Mutating a nanobody against a putative addiction module antidote protein

The target was a putative addiction module antidote protein from Cyanobacteriota.

Target sequence: MKLKDMQETLEHELQDPEYAAMYLNDALHDGSPEEFLLALKNIIRATQGMSQVASQTELGRESLYKAFSESGNPHFLTVHKVISALGFQFAIAPASEGEPPA

Starting nanobody, numbered sequentially along the chain: EVQLQESGGGLVQAGGSLRLSCAASGSGFRVQIAGWYRQAPGKQREVVAVILPLGRTNYVDSVKGRFTISRDNAKNTVYLQMNSLKPEDTAVYYCNVNTGVGSPDGEWGKGTLVTVSS

Structure prediction before any mutation:
């Protein structure tokens, strides 16, 4: 196997669902909201992608591209639908108790 | 705006080692994905090594076992340790980093020249 560019390498690795989940959680917890949306877009693209997710979420394909574009600001319900369509779920933990208090 | 500064290039004899650094400056971001690329005279720029979130790495076959990409998240710095250098490794080396903000294709450094003499 030969190395290609950074984006192709990332999309190849994201086909592993355990890595994809860790990647998304890392962006969610240690990244900005924009980083999380980009991470989600990358997972969509890596896993055969916008058309299938659009169909499962009853969104238009172009609406999905716009929602996760650099300037996109999707509603939470859109993000939730996409997360579910990809086979993931949110988990909520207390922020202060999840990290050592000191 | 993210700015990158590569350093560590130079002239080295075959079999020698160099360590390249790529420091990202700017605020409000962290390096997500980074890569080292190289461009030899008259050739297209080619990817050499990629480091992904959570420490996954990938290398072009010609450098496997000889080069190691790594990063220090606290310093927003990406490294390329180059061992057992060969004359065919001679090129300008560029880093590219993607932060989730700024350019969708990542930000490019200005390049650092590595010359490996026989």
């Amino acid at each position: 196997m030969k190395l290609k560019d950074m984006q192709e390498t990332l999309e190849h690795e994201l086909q592993d669902p355990e890595y994809a989940a860790m990647y998304l959680n890392d962006a969610l917890h240690d990244g900005s909201p924009e980083e999380f949306l980009l991470a989600l877009k990358n997972i969509i693209r890596a896993t055969q992608g916008m058309s299938q997710v659009a169909s499962q979420t009853e969104l238009g394909r172009e609406s999905l591209y716009k929602a996760f574009s650099e300037s996109g600001n999707p509603h939470f319900l859109t993000v939730h639908k996409v997360i579910s369509a990809l086979g993931f779920q949110f988990a909520i933990a207390p922020a202060s108790e999840g990290e050592p208090p000191a | 705006e993210v700015q990158l500064q590569e350093s560590g290039g130079g002239l080295v004899q075959a079999g020698g080692s160099l360590r390249l650094s790529c420091a990202a400056s700017g605020s409000g971001f962290r390096v997500q994905i980074a890569g080292w690329y190289r461009q030899a005279p008259g050739k297209q720029r080619e990817v050499v090594a990629v480091i992904l979130p959570l420490g996954r790495t990938n290398y072009v076959d010609s450098v496997k076992g000889r080069f190691t990409i790594s990063r220090d998240n606290a310093k927003n710095t990406v490294y390329l340790q180059m061992n057992s250098l060969k004359p065919e490794d001679t090129a300008v080396y560029y880093c590219n980093v993607n932060t989730g903000v700024g350019s969708p294709d990542g930000e490019w450094g200005k390049g650092t020249l590595v010359t490996v003499s026989s």

All structures and binding changes here were computed, and none was checked by measurement.

The first variant made G28F in CDR1 of the nanobody and N98H and V101P in CDR3, where none of the old residues had steady target contact. The change seemed to do nothing for predicted binding, so the starting design remained the template. His98 reached target Met6 and Pro101 met Glu34 and Leu38, without evident benefit.

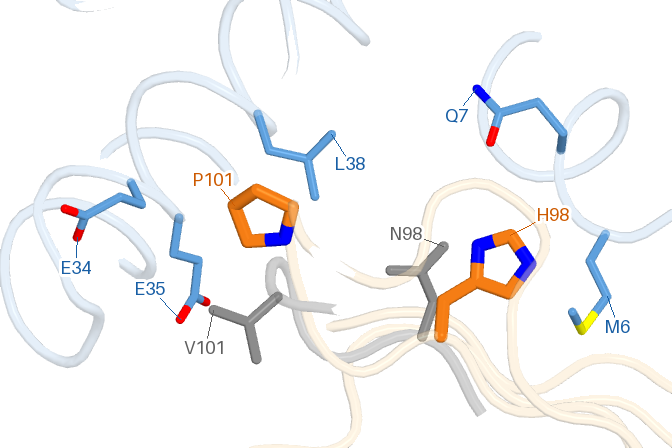
V101P and N98H near target Met6, Gln7, Glu34, Glu35 and Leu38, with old side chains gray, new ones orange and target residues blue. Here and below, any dashes link polar atoms that lie close in one sampled model; the text goes by what most predictions agree on, which may be fewer bonds.

Next came Q32I and I33Y in CDR1, with L54Y in CDR2. Gln32 had hydrogen-bonded to target Glu35, Ile33 lay against Met6 and Leu10, and Leu54 against Tyr19, Met22 and Asp26. Given these mutations, the binder was predicted to bind worse. Both tyrosines kept the old contacts, and Tyr54 bonded to the target's Met22 backbone. Ile32 could not hydrogen-bond to Glu35, one possible cost.

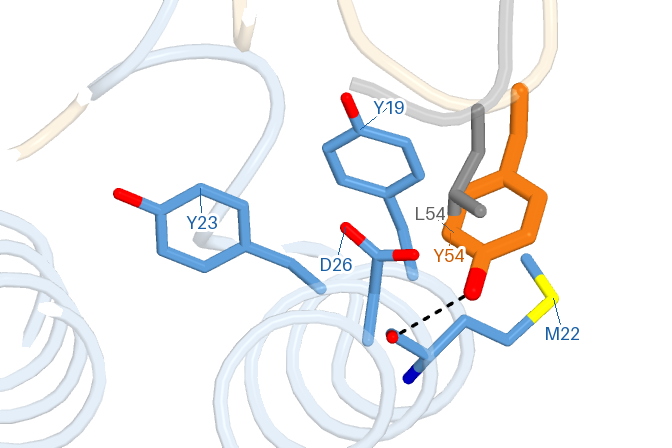
L54Y beside target Tyr19, Met22, Tyr23 and Asp26.

R30G, P53Y and L54F followed. Besides Leu54, these replaced Arg30 of CDR1, salt-bridged to target Asp26 and Glu35, and Pro53 of CDR2, which touched target Tyr23 and bonded through its backbone to Tyr19. In the modelled complex, this variant was strongly affinity-reducing. No reliable pose emerged. Removing a positive charge from an acidic patch while enlarging nearby side chains may have been too disruptive.

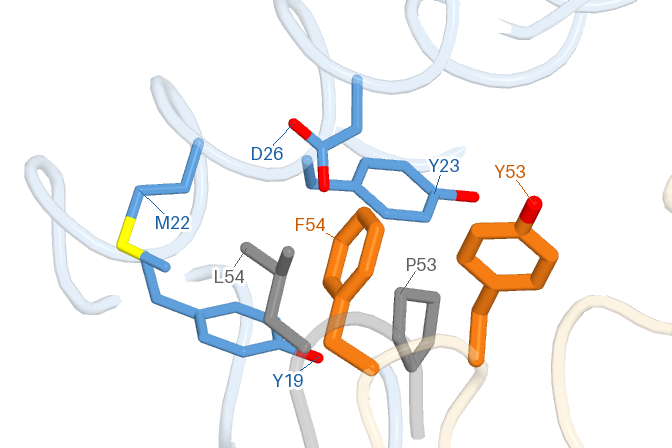
L54F and P53Y with target Tyr19, Met22, Tyr23 and Asp26.

L54F, R56W and N58V all fell in CDR2. Arg56 had formed salt bridges with target Glu13 and Asp16, while Asn58 touched Leu3 and Thr9. The change seemed to hurt predicted binding. The binder's placement was uncertain, though crowding by the new rings near target Tyr19 was plausible.

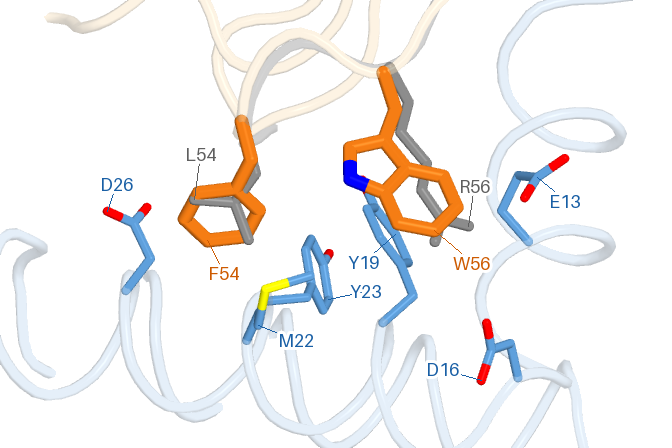
L54F and R56W with target Glu13, Asp16, Tyr19, Met22, Tyr23 and Asp26.

R56P removed the same salt-bridging arginine, alongside N98H at a position without steady contact. With this pair, the binder was expected to bind no differently. Pro56 rested against target Glu13 and Tyr19, and His98 against Met6. The salt bridges were apparently dispensable here, unless the histidine compensated.

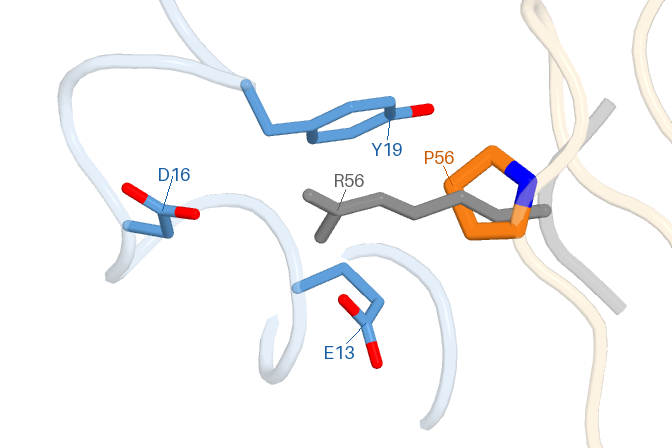
R56P near target Glu13, Asp16 and Tyr19.

R30G, P53Y and R56P together replaced both salt-bridging arginines and the proline beside target Tyr23. For the complex, this was predicted to reduce affinity greatly. The binder found no dependable position. Since R56P had been tolerated, suspicion fell on R30G, P53Y or both.

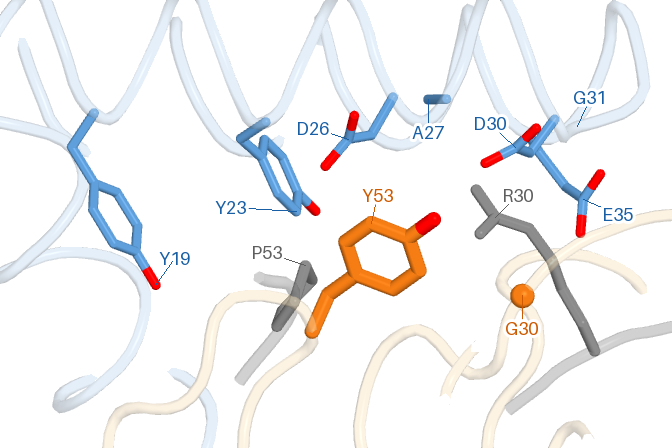
P53Y and R30G with target Tyr19, Tyr23, Asp26, Ala27, Asp30, Gly31 and Glu35.

Q32P, I33P and L54Y revisited the residues facing target Glu35, Met6 and Leu10, and the Tyr19 patch, respectively. The change appeared to hurt computed binding. There was no trustworthy pose to inspect. Consecutive prolines could have strained CDR1, but the tyrosine was also a suspect.

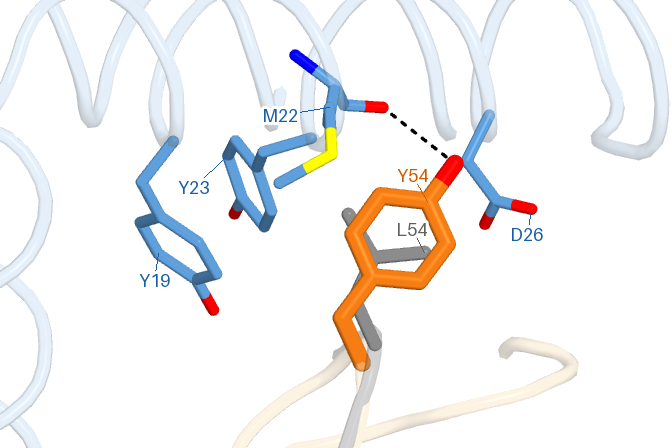
L54Y with target Tyr19, Met22, Tyr23 and Asp26.

I33L was then combined with T99V and G102D in CDR3. Ile33 had contacted target Met6 and Leu10, while Thr99 only grazed Glu35 and Gly102 grazed Glu70. Given these, the binder was predicted to bind better, and it became the template. Leu33 kept the hydrophobic contacts and Val99 brushed target Leu38. Asp102 formed a salt bridge with target Lys41 and bonded to the Glu70 backbone, despite the nearby like charge. That new charge pair was a plausible contributor.

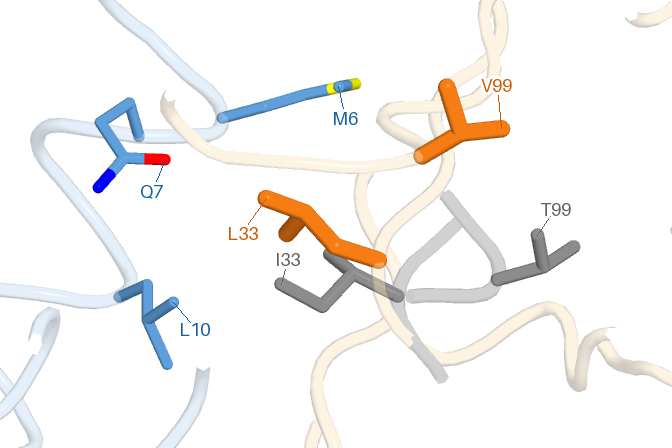
I33L and T99V, with target Met6, Gln7 and Leu10.

On this template came L33P, N58L and V101P. Leu33 sat against target Met6 and Leu10, Asn58 scarcely reached Thr9, and Val101 touched Leu38 and Lys41. The modelled variant was affinity-enhancing and became the new template. Pro33 kept its partners, Leu58 met target Leu3, and Pro101 lay against Lys41 and Arg45. The binder's Arg30 traded its Glu35 salt bridge for one with Asp30, and CDR1 gained backbone hydrogen bonds to target Glu35 and Tyr23. The prolines may have steadied the loops, though neither had been part of a gain in its earlier setting.

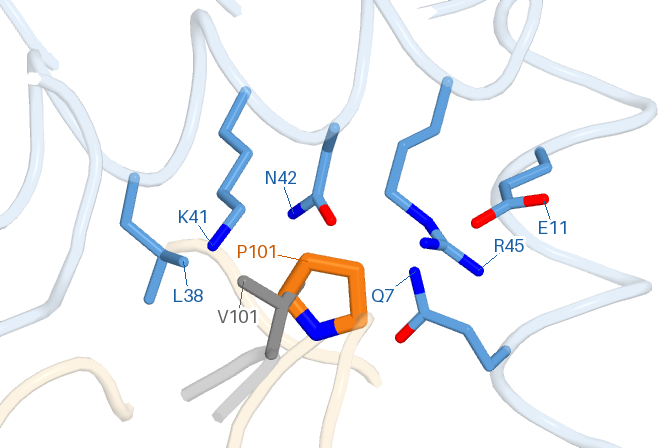
V101P among target Gln7, Glu11, Leu38, Lys41, Asn42 and Arg45.

G28S, V50P and Y59L came next. Gly28 skimmed target Glu35 and Leu38; in CDR2, Val50 contacted Leu3 and Met6, and Tyr59 skimmed Leu3. The change seemed to hurt predicted affinity. Ser28 added nothing, Pro50 and Leu59 both lost target Leu3, and Arg30 lost its bridge to target Asp30. Proline may also have disturbed the strand at position 50.

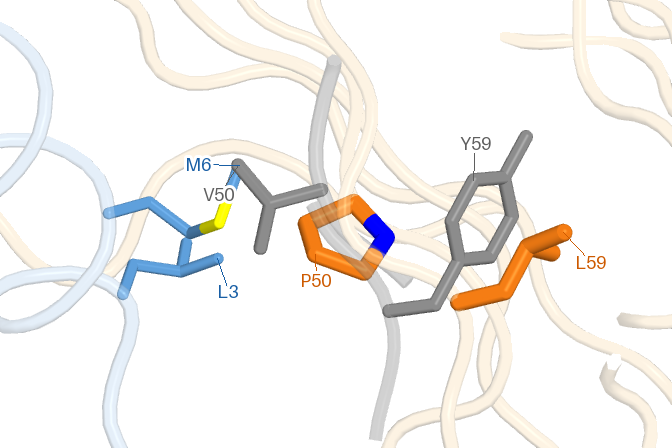
V50P and Y59L near target Leu3 and Met6.

S27Y, L54F and D102E replaced a CDR1 serine bonded to target Glu70, the leucine in the Tyr19 patch, and the aspartate paired with Lys41. With them, the binder was expected to bind worse. Tyr27 reached target Glu34 and Leu38, and Phe54 kept leucine's partners, but Glu102 had no steady contact. Its longer side chain may have misplaced the charge. Gln32 also lost a hydrogen bond to target Gln7.

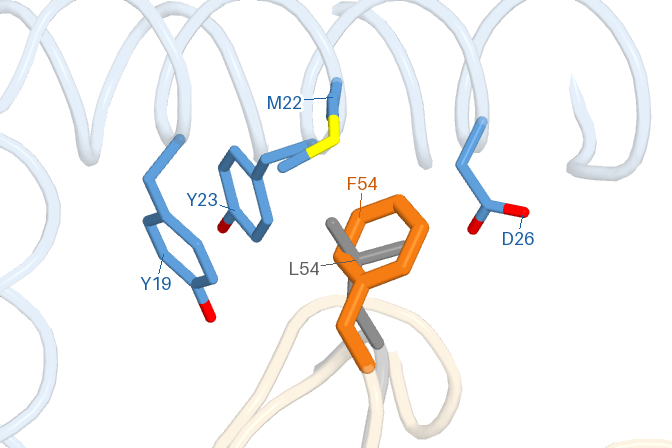
L54F against target Tyr19, Met22, Tyr23 and Asp26.

P33L, L58Y and N98G changed the proline over target Met6 and Leu10, the leucine by Leu3, and an asparagine just brushing Met6 and Gln7. In the modelled complex, the variant was affinity-neutral, and the template stood. The pose shifted. Tyr58 hydrogen-bonded to target Glu13, and Phe29 gained contacts around Glu35, perhaps offsetting Val31's loss of target Tyr23 and Arg30's lost bridge to Asp30.

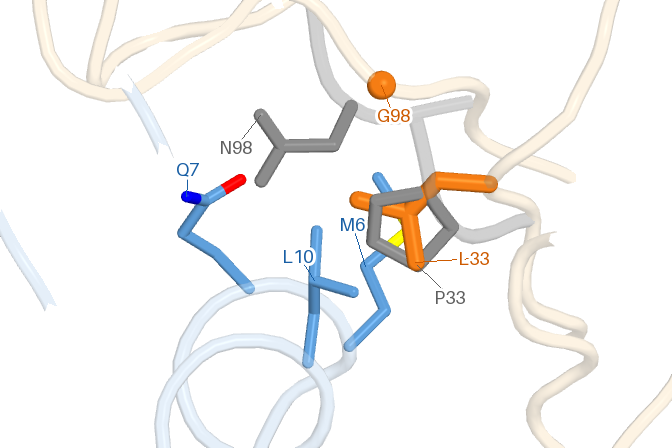
P33L and N98G near target Met6, Gln7 and Leu10.

R30K, V31M and R56L followed. Arg30 bridged target Asp26 and Asp30, Val31 nestled among Tyr23, Glu35, Leu38 and Ala39, and Arg56 paired with Glu13. The change looked harmful to computed binding. Lys30 kept the Asp26 bridge but not the Asp30 one, Met31 exchanged Ala39 for Ala27, and Leu56 touched Glu13 and Tyr19 without a charge. Arginine's broad tip may span neighboring acids better than lysine's.

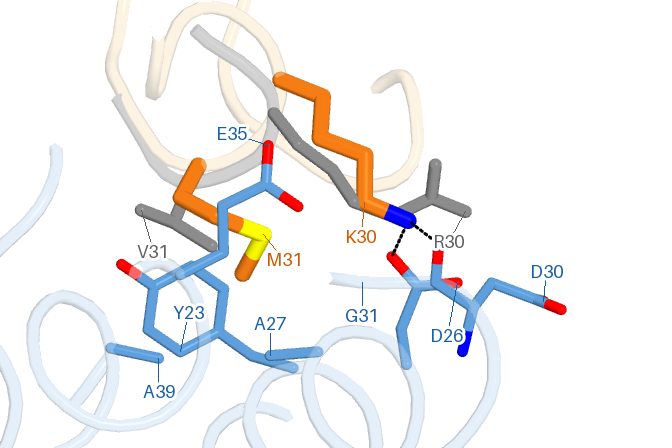
V31M and R30K with target Tyr23, Asp26, Ala27, Asp30, Gly31, Glu35 and Ala39.

F29Y, L54F and P101F replaced a CDR1 residue grazing target Glu35, the leucine by Tyr19, and the proline against Lys41 and Arg45. Given these, the binder was predicted to bind worse. Tyr29 and Phe54 changed few contacts, whereas Phe101 moved to target Glu34, Leu38, Ser69 and Glu70. Arg30 lost its bridge to target Asp30 and Gln32 its bond to Gln7, suggesting an effect on CDR1 as well.

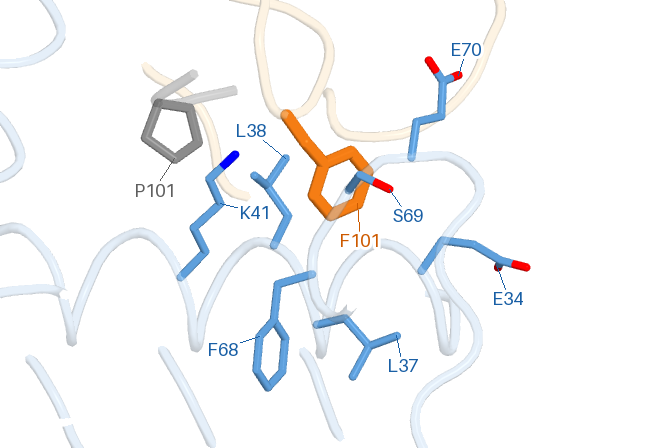
P101F, with the old binder laid onto the new pose, near target Glu34, Leu37, Leu38, Lys41, Phe68, Ser69 and Glu70.

Then came G28N, Q32E and D102W. Gly28 had little contact, Gln32 hydrogen-bonded to target Gln7 and Asn42, and Asp102 paired with Lys41. The variant was computed to be affinity-reducing. Asn28 settled against target Glu35 and Leu38, but Glu32 lost Gln7 and Trp102 only brushed Lys41 and Arg45. Tryptophan cannot form a salt bridge, and glutamate lacks glutamine's hydrogen-bond donor, so either could have contributed.

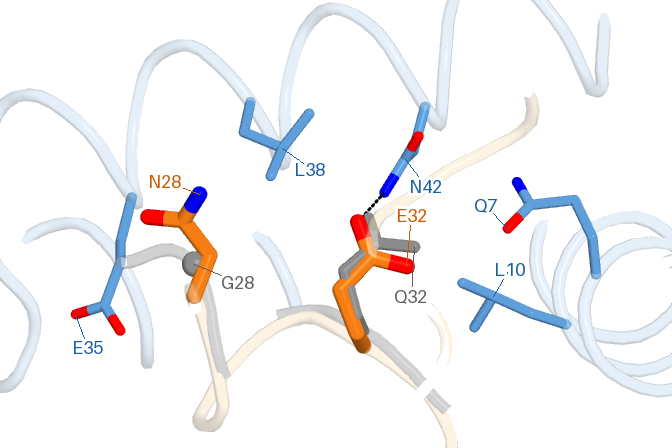
Q32E and G28N with target Gln7, Leu10, Glu35, Leu38 and Asn42.

L52A, Y59R and N98G altered a CDR2 leucine lying across target Thr9, Leu10 and Glu13, plus two residues with only glancing contacts. The change seemed to hurt predicted binding. Ala52 hardly reached the target, Arg59 made no steady contact, and Gln32 lost its bonds to target Gln7 and Asn42. Shortening the leucine probably left a hydrophobic gap.

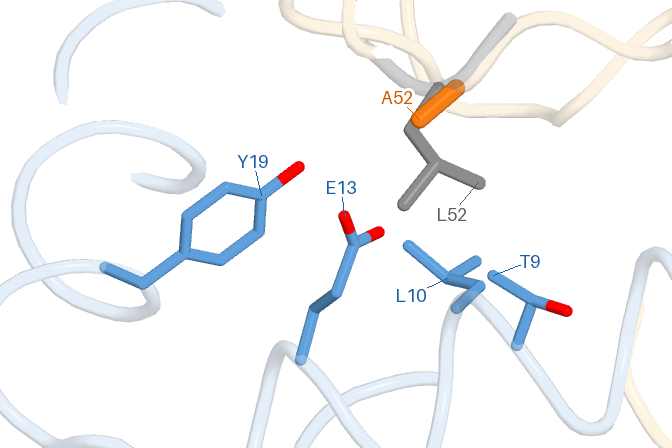
L52A near target Thr9, Leu10, Glu13 and Tyr19.

G28F and R56K changed the glycine skimming target Glu35 and Leu38 and the arginine paired with Glu13. With this pair, the binder was expected to bind better, and it became the template. Lys56 kept the salt bridge and also lay against Glu13. Phe28 still made only marginal contact, but the neighboring Phe29 gained a backbone hydrogen bond to target Glu35. A subtle adjustment of CDR1 was possible, though neither mutation was tested alone.

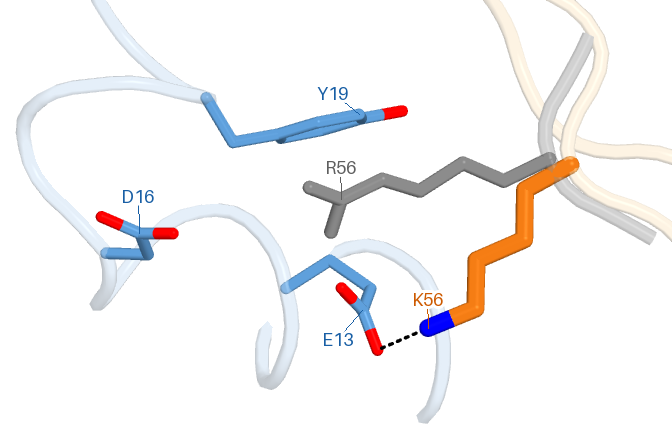
R56K with target Glu13, Asp16 and Tyr19.

R30T and P33Y replaced the arginine bridging target Asp26 and Asp30 and the proline over Met6 and Leu10. For the modelled complex, this variant was affinity-reducing. Tyr33 gained hydrogen bonds to target Gln7 and Asn42, but Thr30 formed no salt bridges, the pose shifted, and CDR1 lost backbone bonds to target Glu35 and Tyr23. The added bonds apparently did not repay those losses.

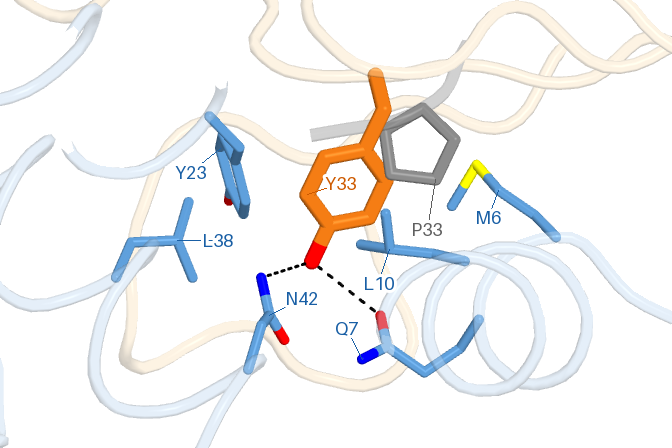
P33Y with target Met6, Gln7, Leu10, Tyr23, Leu38 and Asn42.

L54Y, K56R and P101V changed the leucine against target Tyr19, Met22, Tyr23 and Asp26, the lysine paired with Glu13, and the proline against Lys41, Asn42 and Arg45. The change seemed to hurt predicted binding badly. Arg56 kept Glu13, but Tyr54 lost both target tyrosines and Val101 slid toward Ser69 and Glu70. CDR1 also lost polar contacts with target Gln7, Asp30 and Glu35, so the harm was probably spread across the interface.

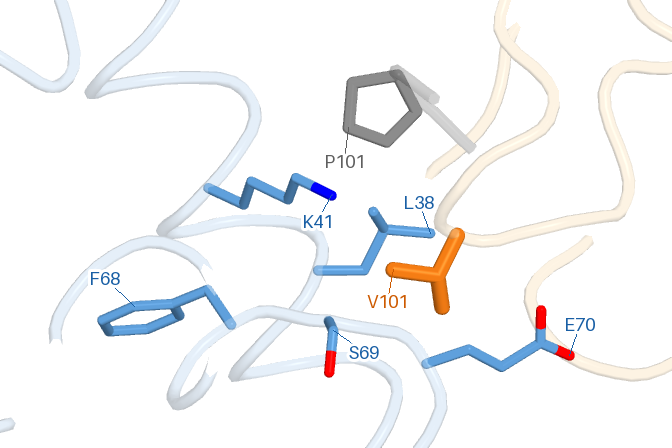
P101V, with the old binder laid onto the new pose, near target Leu38, Lys41, Phe68, Ser69 and Glu70.

The best design was therefore the template containing G28F, I33P, R56K, N58L, T99V, V101P and G102D. It had a confidently modelled interface and was predicted to bind far better than the start.

Final sequence: EVQLQESGGGLVQAGGSLRLSCAASGSFFRVQPAGWYRQAPGKQREVVAVILPLGKTLYVDSVKGRFTISRDNAKNTVYLQMNSLKPEDTAVYYCNVNVGPDSPDGEWGKGTLVTVSS

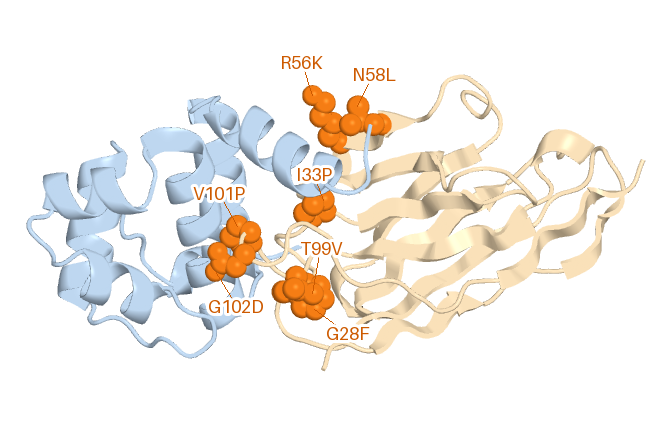
The final complex, target pale blue and binder pale orange, with side chains that differ from the start as orange spheres.

Because mutations came in groups, the preferences at individual positions are inferences. In CDR1, the predictions favored arginine at 30 for target Asp26 and Asp30, valine at 31 against Tyr23, and glutamine at 32 for Gln7 and Asn42, with the loop's backbone bonded to Glu35 and Tyr23. The target's hydrophobic Met6 and Leu10 suited proline or leucine at 33, supported by the binder's Val50 and Leu52.

In CDR2, they favored Pro53 and Leu54 against target Tyr19 and Tyr23. Lysine at 56 suited target Glu13, although a charge there was not always needed. In CDR3, they favored proline at 101 and a short acidic side chain at 102, facing target Lys41 and Arg45.

The predictions argued against aromatic residues at 53 or 54, tyrosine at 33, shrinking Leu52, and replacing Arg30, Gln32 or Asp102. Every variant containing one of those changes fared worse, even when it added new contacts.